Biochemist: The target is an SCP2 domain-containing protein from unclassified Nitrospirota.

Target sequence: MTVIELGIGTEENGLANIFFELIRQNIERIPEKINDLQRLNATVGFFANDIDVSALLRFQNGQLIIDGKISEEPEIKIIADSETILNLSRIRIIAGLPYYFDETGRDIINRLFAGRLKIKGLFAHPIKLTRLTRIMSVM

Starting nanobody, numbered sequentially: QVQLVESGGGLVQAGDSLRLSCAASGRPDSNYRMGWFRQAPGKERERVASINPIYGSTDYADSVKGRFTISRDNAKRTLYLQMNTLKPEDTAVYYCAASPLNGVHYWGQGTQVTVSS

Co-folded model of the target and the binder:
Amino acid sequence: MTVIELGIGTEENGLANIFFELIRQNIERIPEKINDLQRLNATVGFFANDIDVSALLRFQNGQLIIDGKISEEPEIKIIADSETILNLSRIRIIAGLPYYFDETGRDIINRLFAGRLKIKGLFAHPIKLTRLTRIMSVM
Amino acid sequence: QVQLVESGGGLVQAGDSLRLSCAASGRPDSNYRMGWFRQAPGKERERVASINPIYGSTDYADSVKGRFTISRDNAKRTLYLQMNTLKPEDTAVYYCAASPLNGVHYWGQGTQVTVSS
């Protein structure tokens, strides 16, 4: 049974393909992450504004479909340059929560305050964002 | 533009090892996913291995897991595929690929690997 699938518009979308490989590898390496995937029901849009590419992650009922185009309005939008977006996967998870006091975490916070990283839906969906971060973190 | 040139293919016997190299020119290193694909006669091209740009972490097709290792040397702009315990079903043309985040794949010309019983 396939838990993670590439959806529409992915043939020429490297961001979508990287997310597909990243998340599949994370779950293979740390099988407990499947629990967060099973409990997350959300749509998340990633928008790499320096290269004008986007990906939509559709989490539903223990499955993830990754589209290479924005096929619906996402409840959570993450907007940054491509380097920042890829670097989000380096946020450490400590006690189930993102850790912001190491070099990576401080850089992410600095970019958020500078407006170089925008997370729309952050305050409306803190549990969903935490689960997303745990799924995507390679740390 | 990115250009990719494969080398290291050849005729070997089952159980042998080969190391493929892919020399990259242009700027394939920052946000580019790198990988190896193969195409056997009468079959569609399939992914063999890839390295994503985040940690250099790797992914493999099930048919080669444990036998093949992808790696790269960023200073030399070279991608490698170490192929151990080769089987006749590994016979194919092997292609190096570079995939930008926002565009189409760049492909090398391919290098033939033939594994005899």
């Amino acid at each position: 049974m396939t838990v993670i699938e590439l959806g529409i518009g992915t043939e020429e979308n490297g961001l979508a393909n990287i997310f597909f490989e990243l998340i599949r590898q994370n779950i293979e390496r740390i099988p407990e992450k499947i629990n967060d995937l099973q409990r997350l029901n959300a749509t998340v849009g990633f928008f790499a504004n320096d290269i004008d590419v986007s990906a939509l992650l559709r989490f539903q009922n223990g499955q993830l479909i990754i589209d290479g185009k924005i096929s619906e309005e996402p409840e959570i939008k993450i907007i940054a340059d491509s380097e920042t977006i890829l670097n989000l996967s380096r946020i450490r998870i400590i006690a189930g929560l993102p850790y912001y006091f190491d070099e990576t975490g401080r850089d992410i916070i600095n970019r958020l305050f500078a407006g170089r990283l925008k997370i729309k839906g952050l305050f409306a969906h803190p549990i969903k964002l935490t689960r997303l971060t745990r799924i995507m973190s390679v740390m | 533009q990115v250009q990719l040139v494969e080398s290291g293919g050849g005729l070997v016997q089952a159980g042998d090892s080969l190391r493929l190299s892919c020399a990259a020119s242009g700027r394939p290193d920052s946000n580019y996913r790198m990988g190896w694909f193969r195409q056997a006669p009468g079959k569609e091209r399939e992914r063999v291995a890839s390295i994503n740009p985040i940690y250099g972490s790797t992914d493999y097709a099930d048919s080669v897991k444990g036998r093949f290792t992808i790696s790269r040397d960023n200073a030399k702009r070279t991608l490698y595929l170490q192929m151990n315990t080769l089987k006749p079903e590994d016979t194919a043309v092997y292609y190096c690929a570079a995939s930008p985040l926002n565009g189409v794949h760049y492909w090398g010309q391919g290098t033939q690997v033939t594994v005899s019983s």

Structural biologist: All the structures and binding outcomes here are computed predictions, not measurements.

Biochemist: The first trial is N52I, in the binder's CDR2, where the asparagine only grazes target E21 and L22. What happens?

Structural biologist: The change is predicted to stabilize the complex greatly, and it enters the working design. I52 rests against target I18, so a hydrophobic side chain probably suits this helix face better than an amide. Binder Y55 also gains contact with target S89 and a hydrogen bond to the L86 backbone, while binder G103 bonds backbone to backbone with target E12. Some contacts go, including binder S50's hydrogen bond to target E21.

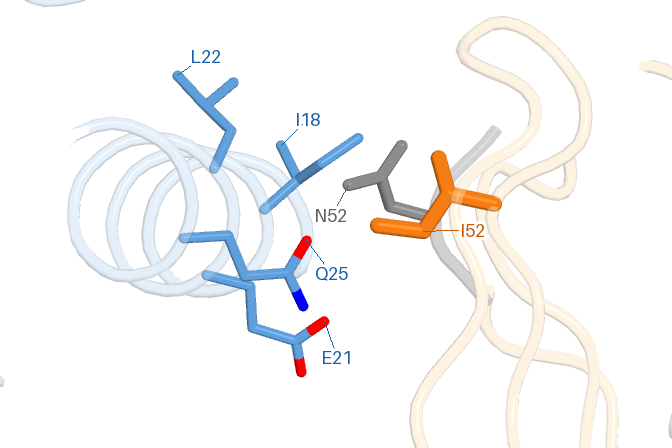
N52I beside target I18, E21, L22 and Q25, with the old side chain gray, the new one orange and target residues blue. Each close-up shows one of several predicted models, with close polar atoms joined by dashes; the text counts only contacts that most of the models share.

Biochemist: What about S57Q in CDR2? The serine just brushes target Q25.

Structural biologist: Predicted stability stays about level, so serine remains. Glutamine forms a hydrogen bond with target N26, but that may gain little over bonding to water.

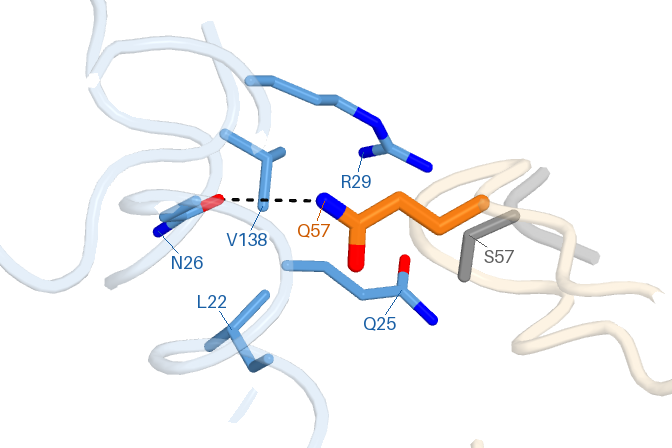
S57Q with target L22, Q25, N26, R29 and V138.

Biochemist: Next come Y32D in CDR1 and G103E in CDR3 together. Y32 lies against target G14 and I18, and G103 has its backbone bond to E12.

Structural biologist: The pair is predicted to destabilize the complex severely and is dropped. D32 finds no lasting partner, and E103 loses the backbone bond, hardly reaching target E12. Added negative charge near that glutamate could be unfavorable, but neither change can be blamed individually.

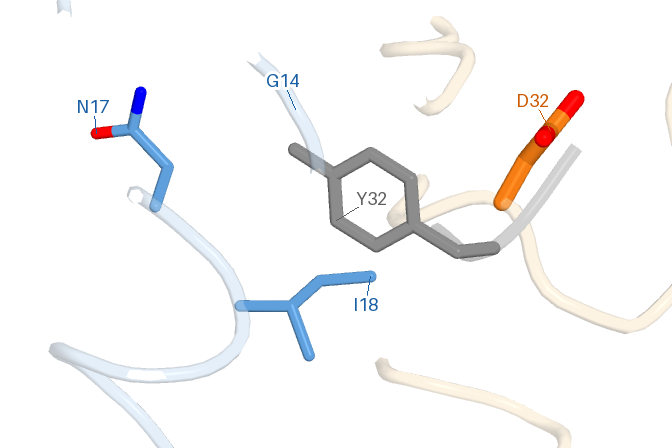
Y32D with target G14, N17 and I18.

Biochemist: And Y55Q in CDR2 with G103N? Y55 contacts target L22, S89, R90 and V138 and bonds to the L86 backbone, while G103 bonds to E12.

Structural biologist: A large destabilization is predicted, and neither is kept. The binder has no reliable placement, so I can't describe new contacts. Losing the ring could matter, as could losing glycine's backbone freedom.

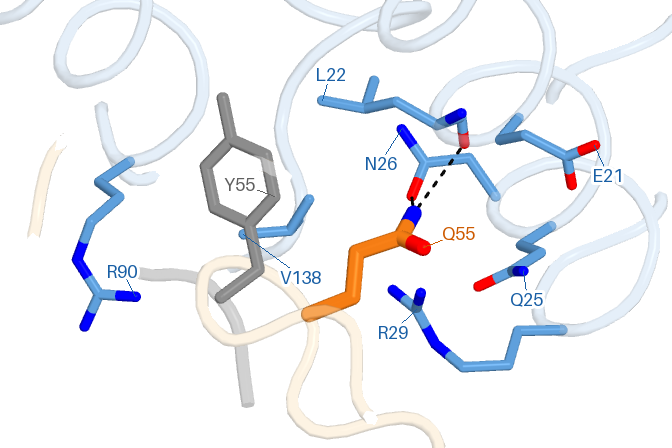
Y55Q with target E21, L22, Q25, N26, R29, R90 and V138.

Biochemist: In CDR3, L101 sits against target L15 and I51 and makes a backbone bond with G14. How does L101H fare?

Structural biologist: It is predicted to destabilize the complex sharply, so leucine stays. The binding arrangement becomes uncertain. I infer that a polar ring is a poor match for those aliphatic target residues.

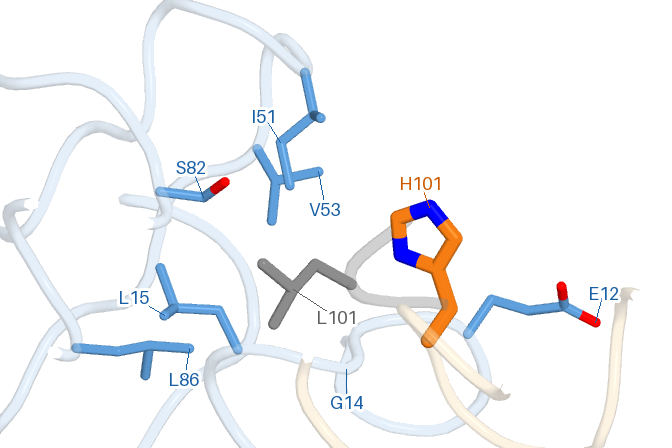
L101H with target E12, G14, L15, I51, V53, S82 and L86.

Biochemist: What does Y55R do, given the tyrosine's contacts with target L22, L86, S89, R90 and V138?

Structural biologist: It has little predicted effect, and tyrosine is retained. Arginine lies along target L22, Q25 and V138, with hydrogen bonds to Q25, N26 and the L22 backbone. However, it approaches positively charged target R29, binder D59 loses its salt bridge to target R24, and binder I52 leaves target I18. Gains and losses plausibly cancel.

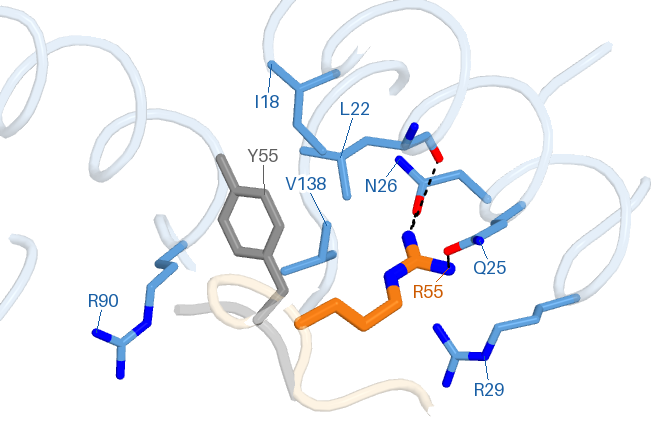
Y55R with target I18, L22, Q25, N26, R29, R90 and V138.

Biochemist: Now L101Q, replacing the leucine that touches target L15 and I51 and bonds to G14.

Structural biologist: This is predicted to destabilize the complex strongly and is set aside. Again no trustworthy arrangement emerges. Flexible glutamine does as poorly as histidine, suggesting that the site favors a nonpolar side chain.

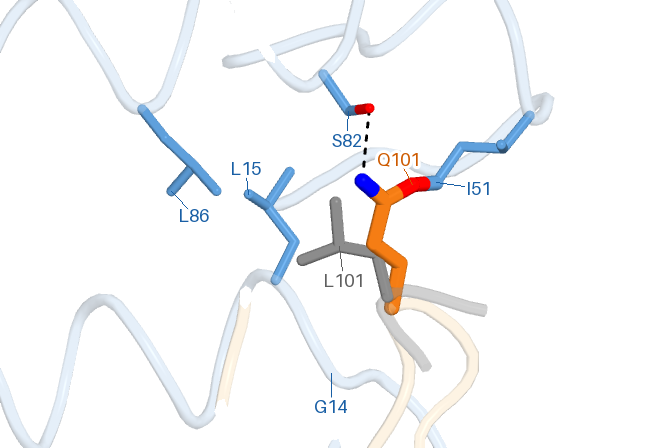
L101Q with target G14, L15, I51, S82 and L86.

Biochemist: How about Y32R, replacing the ring next to target G14 and I18?

Structural biologist: The complex is predicted to be about as stable as before, and the change isn't adopted. Arginine contacts target L86 instead, so the ring appears dispensable.

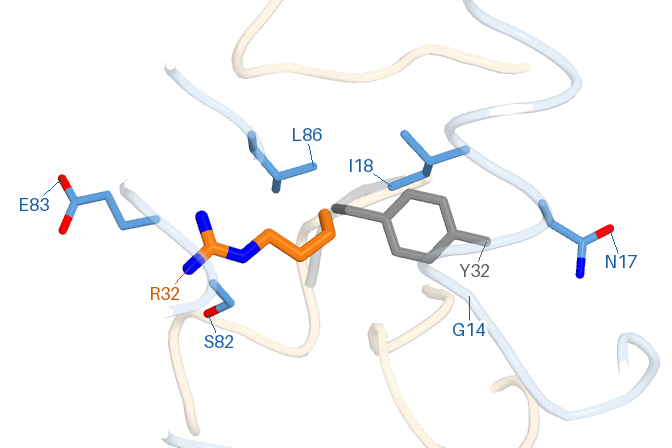
Y32R with target G14, N17, I18, S82, E83 and L86.

Biochemist: V104 in CDR3 leans on target E12. What comes of V104A?

Structural biologist: Alanine is predicted to stabilize the complex and joins the working design. It still touches target E12, and binder L101 gains contact with target L86. Perhaps the smaller side chain lets the loop settle more closely, though the contacts don't establish that.

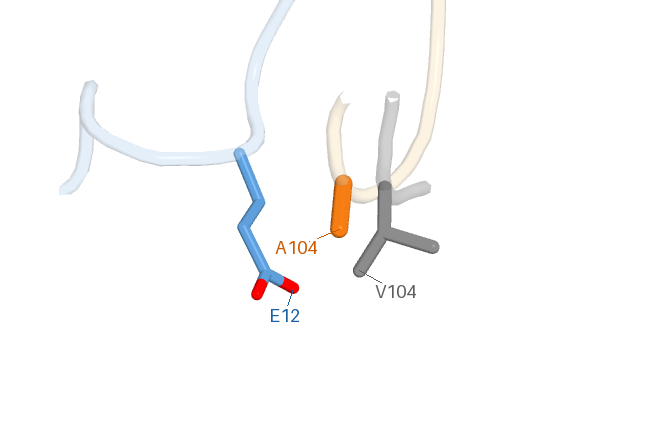
V104A with target E12.

Biochemist: And N102S in the same loop? The asparagine bonds to the backbone of target I51 and rests against V53.

Structural biologist: The prediction is essentially unchanged, so asparagine stays. Serine loses the bond and only skims target E12, G14 and V53, implying that the asparagine's contacts contribute little overall.

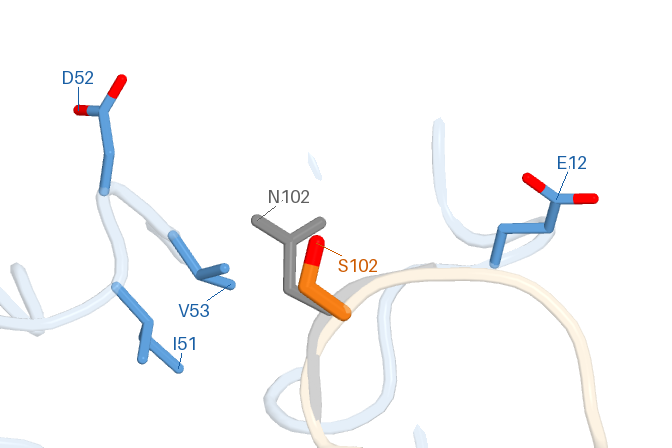
N102S with target E12, I51, D52 and V53.

Biochemist: Then P100V, also in CDR3, where the proline makes only glancing contact with target G14.

Structural biologist: Valine is predicted to destabilize the complex substantially, and proline is kept. Its own contact is just as faint, but binder L101 loses a backbone bond with target L15 while gaining contact with G14. Binder Y55 leaves target R90, and binder D59 loses its salt bridge to target R24. Proline probably holds the loop in a shape that positions the wider interface.

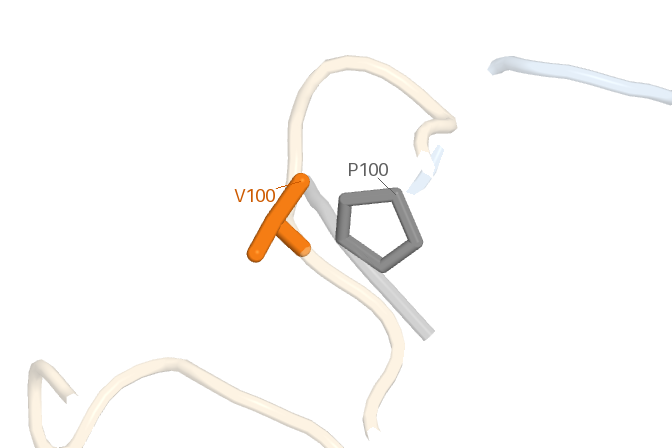
P100V, with no target residue near enough to be drawn.

Biochemist: What of Y55F? The tyrosine now touches target I18, L22, L86, S89, R90 and V138, and bonds to the L86 backbone.

Structural biologist: Removing the hydroxyl is predicted to destabilize the complex, so it isn't carried forward. Phenylalanine keeps target I18, L22 and V138 but loses the rest, and binder L101 also parts from target L86. The hydroxyl seems to anchor this ring, although arginine shows that a different set of contacts can substitute.

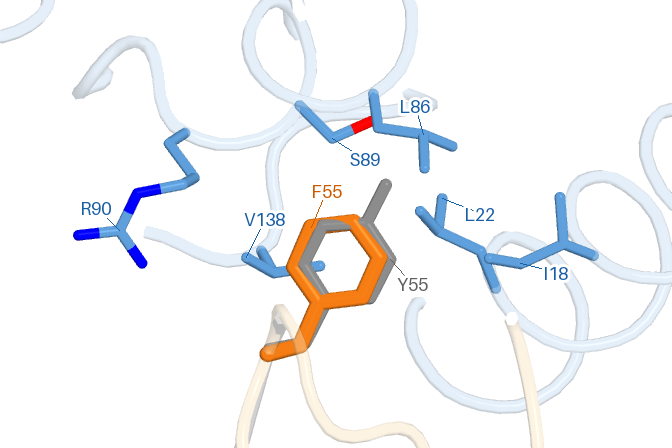
Y55F with target I18, L22, L86, S89, R90 and V138.

Biochemist: Consider I54F with Y55L, both in CDR2. I54 touches target L86, and Y55 has the contacts I just described.

Structural biologist: Together they leave predicted stability roughly where it is, and neither is adopted. F54 spreads across target I18, L86 and R90, and its backbone bonds to R90. L55 contacts only target E21 and L22, and the salt bridge from binder D59 disappears. The new ring may compensate for the lost one.

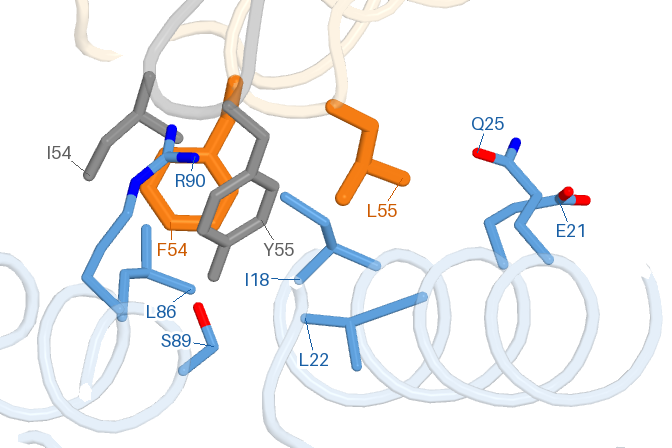
I54F and Y55L with target I18, E21, L22, Q25, L86, S89 and R90.

Biochemist: What about Y32M with S57L? Y32 lies against target G14 and I18, and S57 scarcely reaches Q25.

Structural biologist: This pair is predicted to stabilize the complex, and both enter the working design. M32 has no persistent target contact, while L57 meets target L22 and the backbone of binder T58 bonds to target Q25. The leucine's hydrophobic contact is a plausible explanation, but neither change appears alone, so the credit can't be divided.

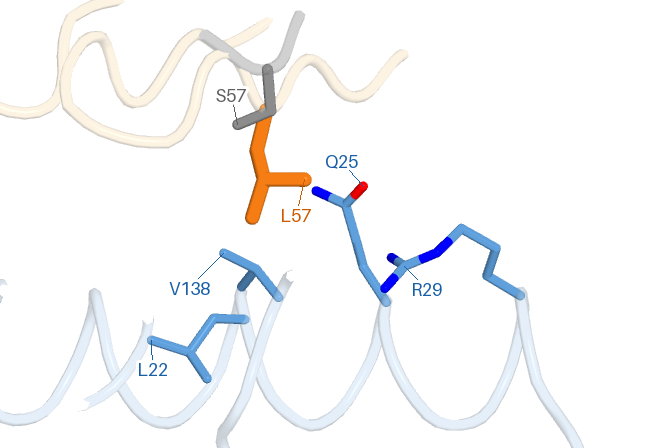
S57L with target L22, Q25, R29 and V138.

Biochemist: And I54F by itself? The isoleucine now contacts target L86 and R90.

Structural biologist: No appreciable shift is predicted, so isoleucine stays. Phenylalanine keeps both contacts and adds target N87 and a backbone bond to R90, but binder L101 loses target L86, which may offset the gain.

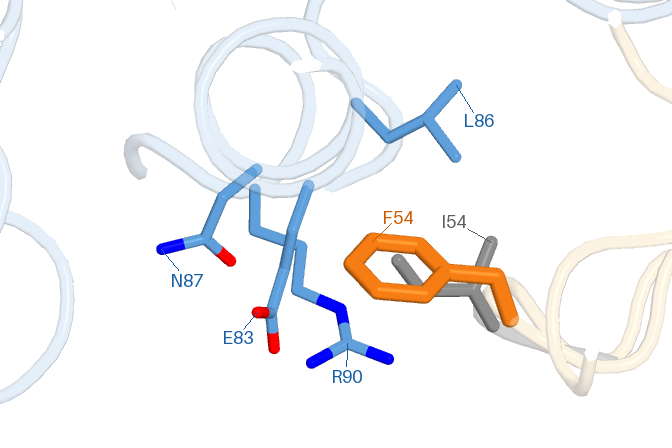
I54F with target E83, L86, N87 and R90.

Biochemist: Which design comes out best overall?

Structural biologist: The one carrying Y32M, N52I, S57L and V104A. It is predicted to form a far more stable complex than the starting nanobody, with a confidently modelled interface.

Final sequence: QVQLVESGGGLVQAGDSLRLSCAASGRPDSNMRMGWFRQAPGKERERVASIIPIYGLTDYADSVKGRFTISRDNAKRTLYLQMNTLKPEDTAVYYCAASPLNGAHYWGQGTQVTVSS

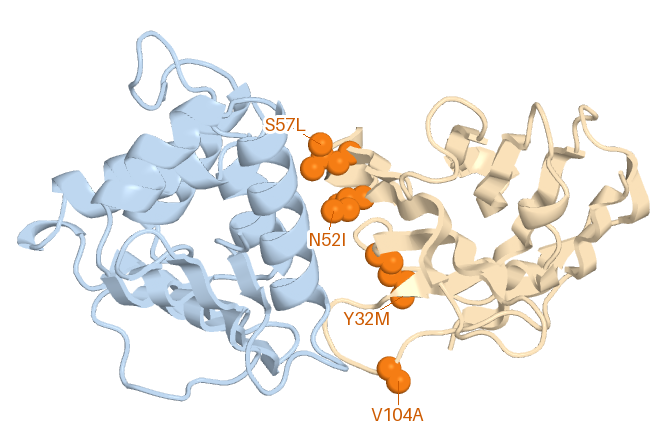
The whole final complex, with the target pale blue, the binder pale orange and side chains that differ from the start as orange spheres.

Biochemist: So what does this target want from a binder?

Structural biologist: The predictions favor hydrophobic CDR2 side chains against its helices: I52 on target I18, isoleucine or phenylalanine at 54 on target L86 and R90, and probably L57 on target L22. Binder 55 suits tyrosine, which spans target L22 to R90 and bonds to the L86 backbone, though arginine is tolerated. Alongside, the final model has binder T58 bonding to target Q25 and binder D59 pairing with target R24.

In CDR3, they favor proline at 100, likely for loop shape, and leucine at 101, which contacts target I51 and L86 while its backbone bonds to G14 and L15. Small alanine at 104 suits the spot beside target E12. Glycine is the cautious choice at 103, since both replacements fare badly, though each comes with another change. Binder positions 32 and 102 look more forgiving.

The predictions argue against polar side chains at 101, valine at 100 and removing just the hydroxyl of Y55. They also suggest judging a new hydrogen bond by what the rest of the interface gives up for it.